The target is a DUF892 family protein from Oceanospirillales. The site in question is formed mostly by helices, with a few loop residues alongside, and the binder is a helical miniprotein of 65 residues.

The target sequence is MNNQIFERFCDPSTMIEAEQELVSMGEQAVPILESFFNGNAKNKFGIPYRKLGLPMTCALETARRIGSLSKPLEIYFREELKSGNHTAAMALCSLKSIEEESTVALAESLSGDLFLASESAVTLIKHSKVDHSAVLKKLTESEPAAKIFNRIKKWNSGV

The binder starts out as MPEPITLESREEFEYDAAQYKGDPEMQKIIKAVEEDPEFKKGKIDPNKFKAEFLEVRLKRRREKR

In silico complex, binder last:
């Protein structure tokens, strides 16, 4: 069952329905997703699904759509965020609160590509981290980070 | 010099294309990328199409507020 869902994550024609099936399970999907993120779920060749690009995006999007109930998976979102995955920032955004280490990782991601930087900024603002020292330091160090962060702040304020 | 499309960037685009399949506004962006000869060669600048997607995503999030 679980490996069959993750196999569907490997195919663009089936992956969105597979995501929806897990989202429909709500909290019951969390232990299934944990088997994905901890590397225990493997394909028939013994390769962990988490090592595959499309499946990782599908798992993170599923967790984002489940929302705050996916809190036990936060360490995995943080690890994938550090690897440059903007969907991990969106998953962190769906939580009611985030750990200090996640705030630092989001701040470091502000200099990433456009999606990563923008979703990291949205997430930091949502969690009221705009004045966090790691964020302020990053904005001082990186003009691109400052530009995208200020753009997202303006978007958030309605001006 | 535009950044080359990596395997990860191409998979990211394929995910977006599947996610937005029924979405006319996003489909304009997707079609423009897919029809670009440099995209077929794996050389398109990923930040170019992401800027257009970001504008639509932010607009829609604002409308929900």
């Amino acid at each position: 069952m679980n490996n069959q869902i993750f196999e569907r994550f490997c195919d663009p024609s089936t992956m969105i329905e597979a995501e929806q099936e897990l989202v429909s399970m709500g909290e019951q999907a969390v232990p299934i997703l944990e088997s994905f993120f901890n590397g225990n779920a493997k394909n028939k060749f013994g390769i962990p699904y988490r090592k595959l690009g499309l499946p990782m995006t599908c798992a993170l999007e599923t967790a984002r759509r489940i929302g705050s109930l996916s809190k036990p998976l936060e360490i995995y979102f943080r690890e994938e965020l550090k690897s440059g995955n903007h969907t991990a920032a969106m998953a962190l955004c769906s939580l009611k609160s985030i750990e200090e280490e996640s705030t630092v990782a989001l701040a470091e991601s502000l200099s990433g590509d456009l999606f990563l930087a923008s979703e990291s900024a949205v997430t930091l603002i949502k969690h009221s981290k705009v004045d966090h020292s790691a964020v302020l330091k990053k904005l001082t160090e990186s003009e691109p980070a400052a530009k995208i962060f200020n753009r997202i702040k303006k978007w958030n304020s309605g001006v | 010099m535009p950044e080359p499309i990596t395997l990860e960037s191409r998979e990211e685009f394929e995910y977006d294309a599947a996610q937005y399949k029924g979405d006319p506004e996003m489909q304009k962006i997707i079609k423009a990328v897919e029809e670009d000869p440099e995209f077929k060669k794996g050389k398109i600048d990923p930040n170019k199409f992401k800027a257009e997607f970001l504008e639509v995503r932010l607009k829609r999030r604002r409308e929900k507020r």

None of these binders has been made or assayed, so every structure and every effect on binding described here is computed. Each mutant is built on the best design so far, the current lead, and compared with it. At first that is the starting design, which the prediction cannot place on the target with any confidence.

The first mutant, L58F, ranks lower than the start. It puts an aromatic ring in place of a leucine on the binder's fourth helix. Neither version has a reliable position on the target, so there are no contacts to explain the difference.

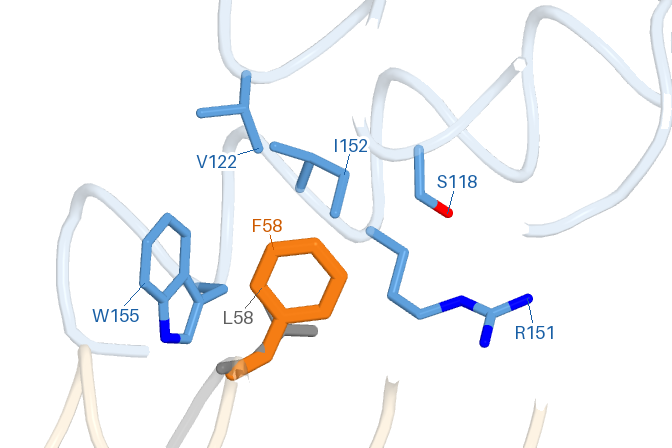
L58F near target Ser118, Val122, Arg151, Ile152 and Trp155, with the old side chain in gray, the new one in orange and target residues in blue. In every panel, a dashed line is a polar contact in that particular model; the discussion ignores those that don't recur across predictions.

R61Q, on the same helix, is predicted to bind worse. Glutamine keeps a polar tip but gives up arginine's positive charge and some of its reach. With the docking uncertain both before and after, the loss cannot be tied to any target residue.

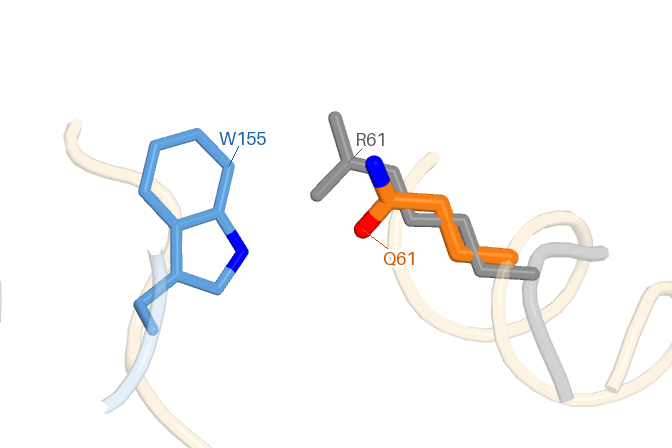
R61Q beside target Trp155, with the old binder laid onto the new pose.

F39Y is predicted to impair binding. The edit adds a hydroxyl to a ring on the binder's third helix, and the complex remains too uncertain to interpret. The starting design is still the current lead.

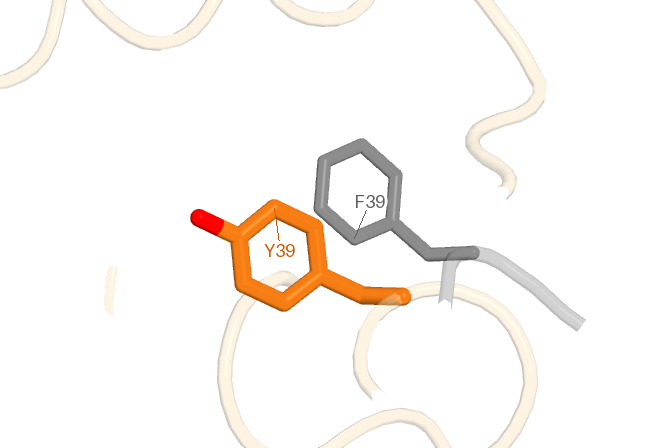
F39Y, with no target residue close enough to be drawn.

With P46W, the modelled interface improves dramatically. The binder now takes up a credible position on the target, yet its new Trp46 makes no consistent contact there. The benefit is probably indirect: replacing a rigid proline with a large aromatic residue may change how the fourth helix forms or sits against the rest of the binder. This mutant becomes the current lead.

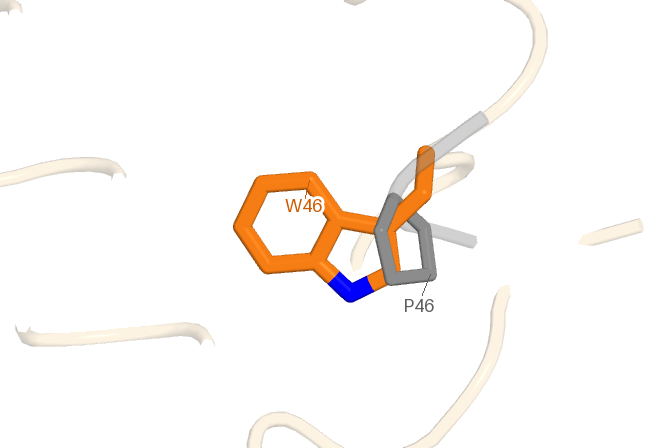
P46W, with no target residue near enough to appear.

The triple mutant E14D+A18R+R65E ranks far lower. In the current lead, all three binder positions only graze the target: Glu14 at Met15 and Leu54, Ala18 at Pro12, Met15 and Ile16, and Arg65, in the binder's tail, at Asn156. After the edits, the binder can no longer be placed reliably. A bulky, charged arginine may fit poorly beside the nonpolar residues that Ala18 faces, but the shortened acid or the reversed charge could also be responsible. All three are dropped.

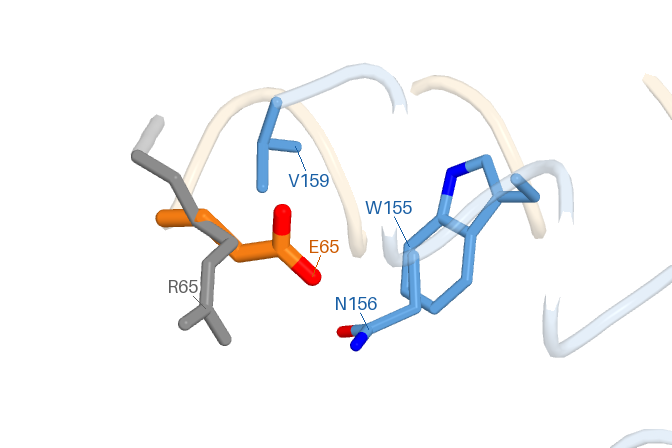
R65E near target Trp155, Asn156 and Val159, with the mutant laid onto the earlier design's pose.

A51E is predicted to be advantageous. Ala51, on the binder's fourth helix, only brushes target Leu114. Glutamate is long enough to rest against that leucine and form a salt bridge with target Arg151, so its stem and its charged tip each find a suitable partner, which probably explains the gain. Farther along, binder Arg62 picks up a hydrogen bond to the backbone of target Trp155. The current lead now carries P46W+A51E.

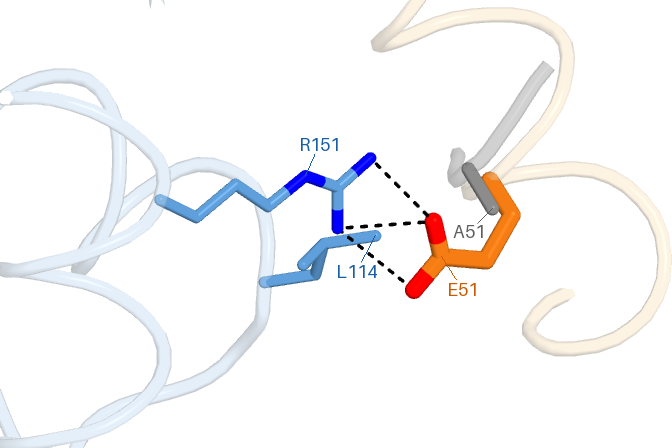
A51E with target Leu114 and Arg151.

Y15I is predicted to be severely damaging. Tyr15, on the binder's first helix, nestles among target Met15, Ile16, Glu19, Leu54, Thr57, Cys58 and Glu61, and it hydrogen bonds to that Glu19. With isoleucine, no dependable pose remains. This partly oily, partly polar patch seems well matched to a broad ring with a hydroxyl at its end, and a shorter, branched side chain offers neither feature.

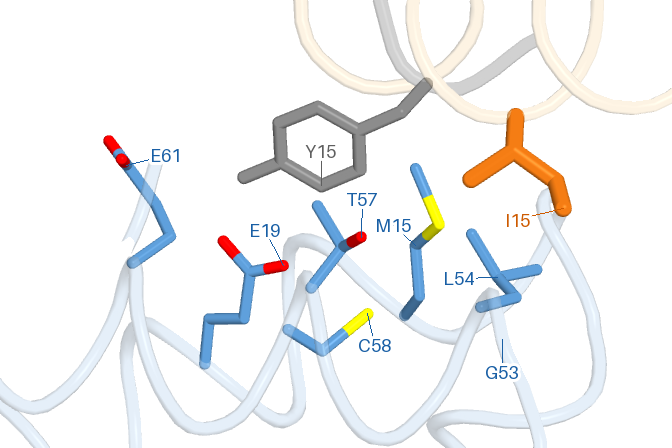
Y15I among target Met15, Glu19, Gly53, Leu54, Thr57, Cys58 and Glu61.

L58A also ranks much lower. In the current lead, binder Leu58 lies against target Ile152 and Trp155, and its backbone forms a hydrogen bond with that tryptophan. The alanine mutant has no convincing docking position. Since alanine has the same backbone, the likely cause is the loss of hydrophobic bulk against these nonpolar residues.

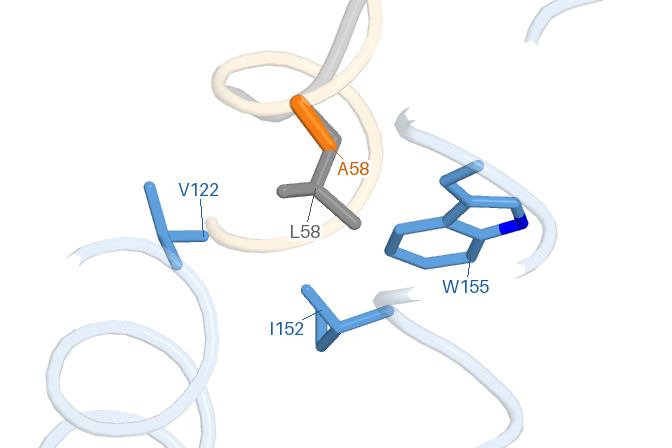
L58A with target Val122, Ile152 and Trp155.

The modelled interface deteriorates sharply with L54Y. Binder Leu54, one helical turn before Leu58, sits against target Leu114 and Ser118, and with tyrosine there the placement becomes uncertain. The larger ring may not fit the space, or its hydroxyl may be buried without a partner.

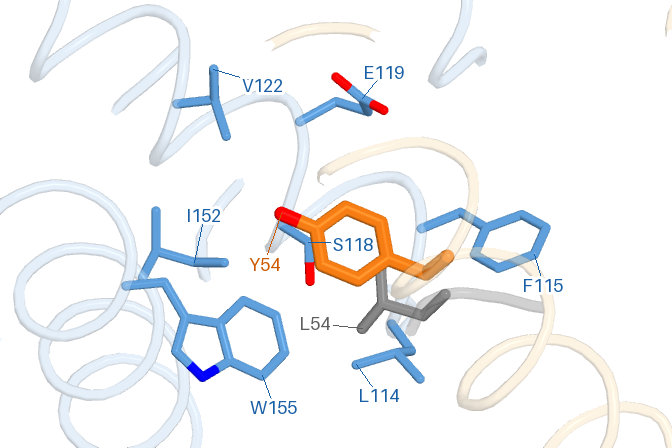
L54Y amid target Leu114, Phe115, Ser118, Glu119, Val122, Ile152 and Trp155.

R61V is predicted to bind far worse. Binder Arg61 does double duty, forming a salt bridge with target Glu119 while lying against Trp155. Valine is short and uncharged, so it is poorly equipped for either job, and the mutant loses its defined pose.

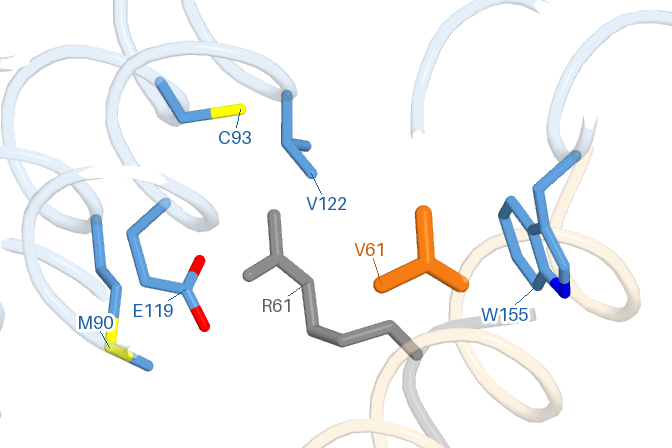
R61V with target Met90, Cys93, Glu119, Val122 and Trp155.

E12D ranks lower than the current lead. Glu12, on the binder's first helix, sits close to target Asp113, an unfavorable pairing of negative charges. The shorter aspartate no longer shows that pairing and touches target His86 instead. These contacts do not explain the decline, though aspartate is generally less comfortable in a helix than glutamate.

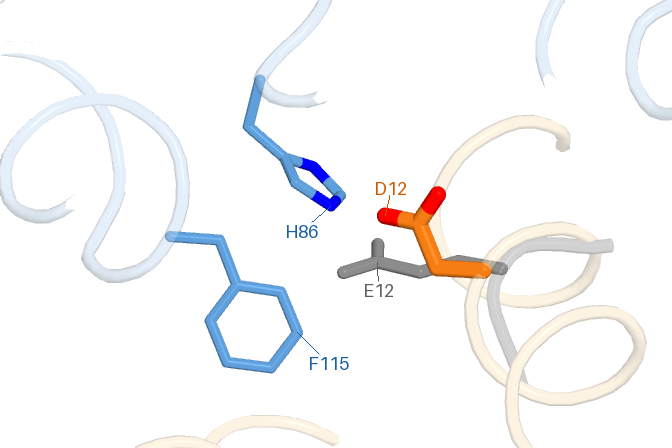
E12D with target His86 and Phe115.

L54S is predicted to impair binding heavily. Small, polar serine replaces the binder leucine that meets target Leu114 and Ser118, and the binder again lacks a trustworthy position. Taken with the tyrosine mutant, this suggests that the spot needs a nonpolar side chain of about leucine's size.

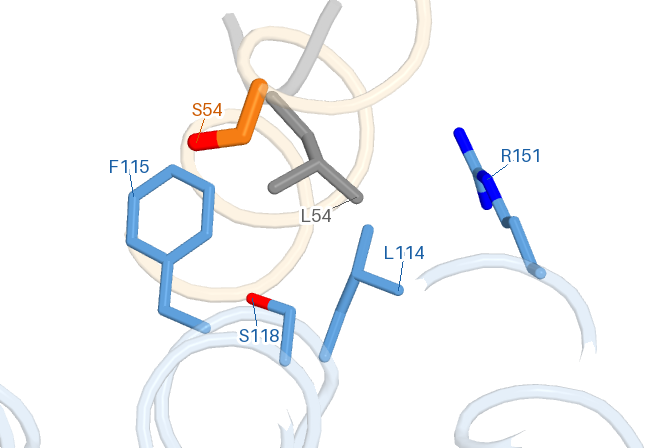
L54S near target Leu114, Phe115, Ser118 and Arg151, with the mutant laid onto the earlier design's pose.

R61F ranks far lower. A phenyl ring could in principle stack on target Trp155, where the arginine rests, but it cannot replace the salt bridge to target Glu119, and no reliable complex emerges. Glutamine, valine and phenylalanine all lack a positive charge and all fall behind arginine, which points to that charge, on a long side chain, as the useful feature. The current lead remains P46W+A51E.

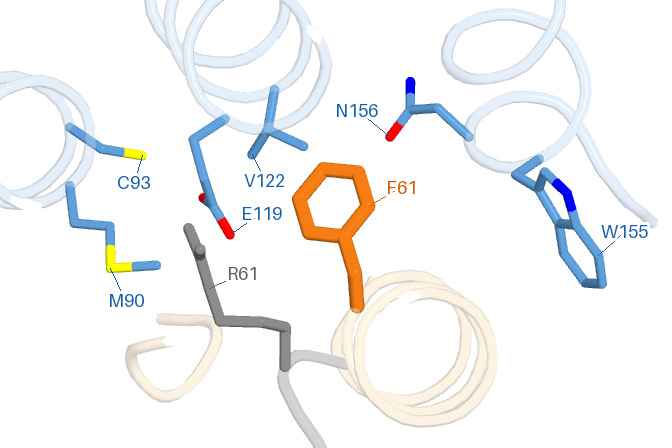
R61F with target Met90, Cys93, Glu119, Val122, Trp155 and Asn156.

E12T+Q19K+K50Q is predicted to improve binding. At binder position 12, threonine removes the negative charge near target Asp113 and leans on target Phe115. Binder Gln19 had only glancing contact with target Ile16, Glu19 and Glu61, whereas Lys19 forms a salt bridge with that Glu61, although it also comes near the like charge of target Arg64.

On the binder's fourth helix, Gln50 gives up the salt bridge that Lys50 made with target Asp113. It stays against target Leu114 and Phe115 and now hydrogen bonds to their backbone, while binder Phe49 also comes to rest on Phe115. Better charge matching and fuller coverage of that exposed ring are both plausible reasons for the gain, but no edit can be credited individually. All three join the current lead.

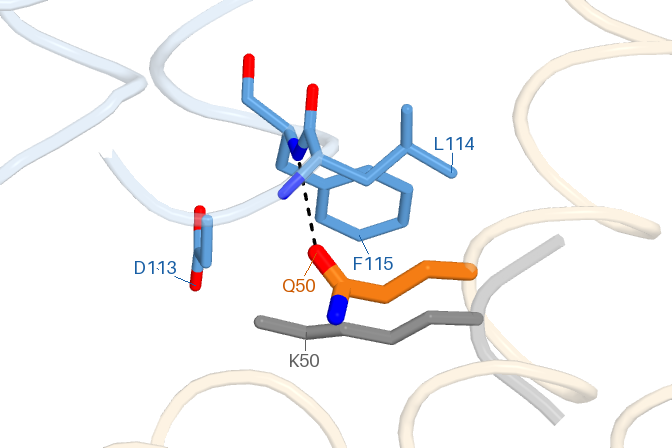
K50Q with target Asp113, Leu114 and Phe115.

Tried again in this new background, L58F is predicted to bind worse. This time there are contacts to compare. Binder Phe58 keeps target Ile152 and Trp155 as neighbors and also reaches Ser118 and Val122, but the backbone hydrogen bond to Trp155 disappears. Binder Leu54 meanwhile trades target Ser118 for Phe115. The ring appears to nudge the helix out of its preferred seat, so touching more of the target brings no advantage, and leucine stays.

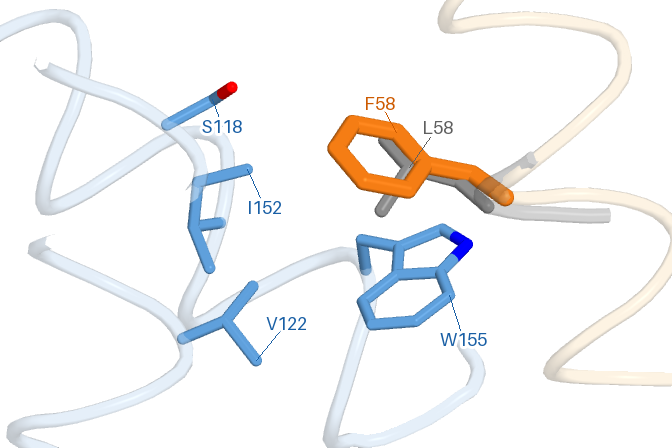
L58F with target Ser118, Val122, Ile152 and Trp155.

S9Q ranks higher. Neither serine nor glutamine at this position on the binder's first helix has a lasting contact with the target, so the interface offers no direct explanation. Glutamine generally favors helices more than serine does, which may help the binder hold its shape. The edit is kept.

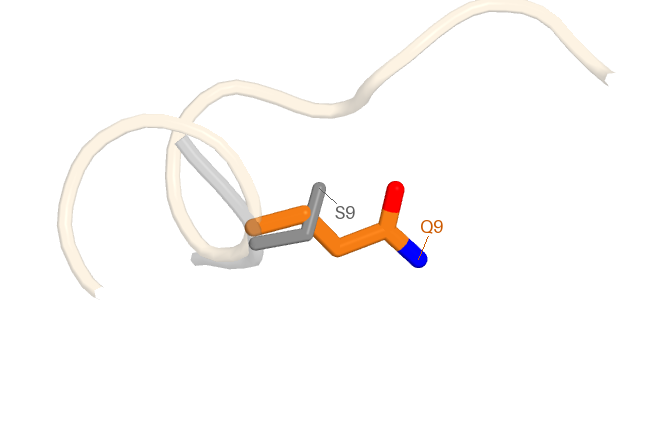
S9Q, with no target residue within drawing range.

That mutant is the best design overall, carrying S9Q+E12T+Q19K+P46W+K50Q+A51E. It ranks far above the start and has a confidently predicted interface.

Its sequence is MPEPITLEQRETFEYDAAKYKGDPEMQKIIKAVEEDPEFKKGKIDWNKFQEEFLEVRLKRRREKR

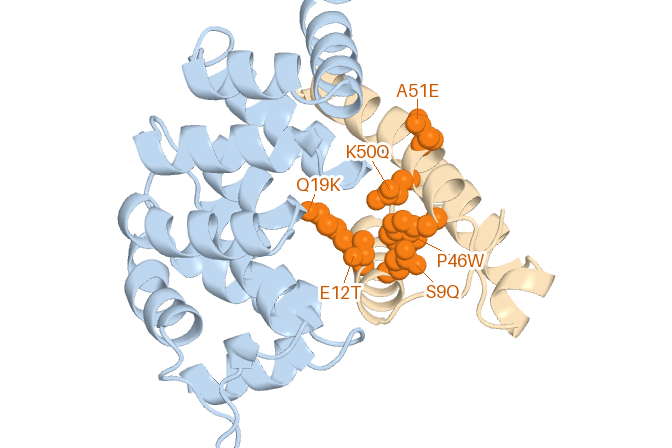
The whole final complex, with the target in pale blue, the binder in pale orange and the side chains that differ from the start as orange spheres.

For this target, the predictions favor a binder that engages with its first and fourth helices. On the first, the anchor is Tyr15, whose ring fills the patch around target Met15 and Leu54 while it hydrogen bonds to target Glu19. On the fourth, they favor medium-sized nonpolar side chains at binder positions 54 and 58, with leucines meeting target Leu114, Ser118, Ile152 and Trp155. Binder Thr12, Phe49, Gln50 and Phe53 gather around target Phe115, and in the final model Gln50 hydrogen bonds to target Asp113.

Around this core, the models favor long side chains of complementary charge. Binder Glu51 and Glu55 pair with target Arg151, binder Arg57 and Arg61 with target Glu119, and binder Lys19 with target Glu61. Binder Arg62 and Arg65 add hydrogen bonds to the target's Trp155 backbone and Asn156. Away from the contact surface, tryptophan at binder position 46 and glutamine at 9 are preferred over the original proline and serine.

The predictions argue against trading the binder's Tyr15 for a smaller aliphatic residue, shrinking or enlarging Leu54 or Leu58, and removing the charge of Arg61. More tentatively, they also disfavor an acid at binder position 12.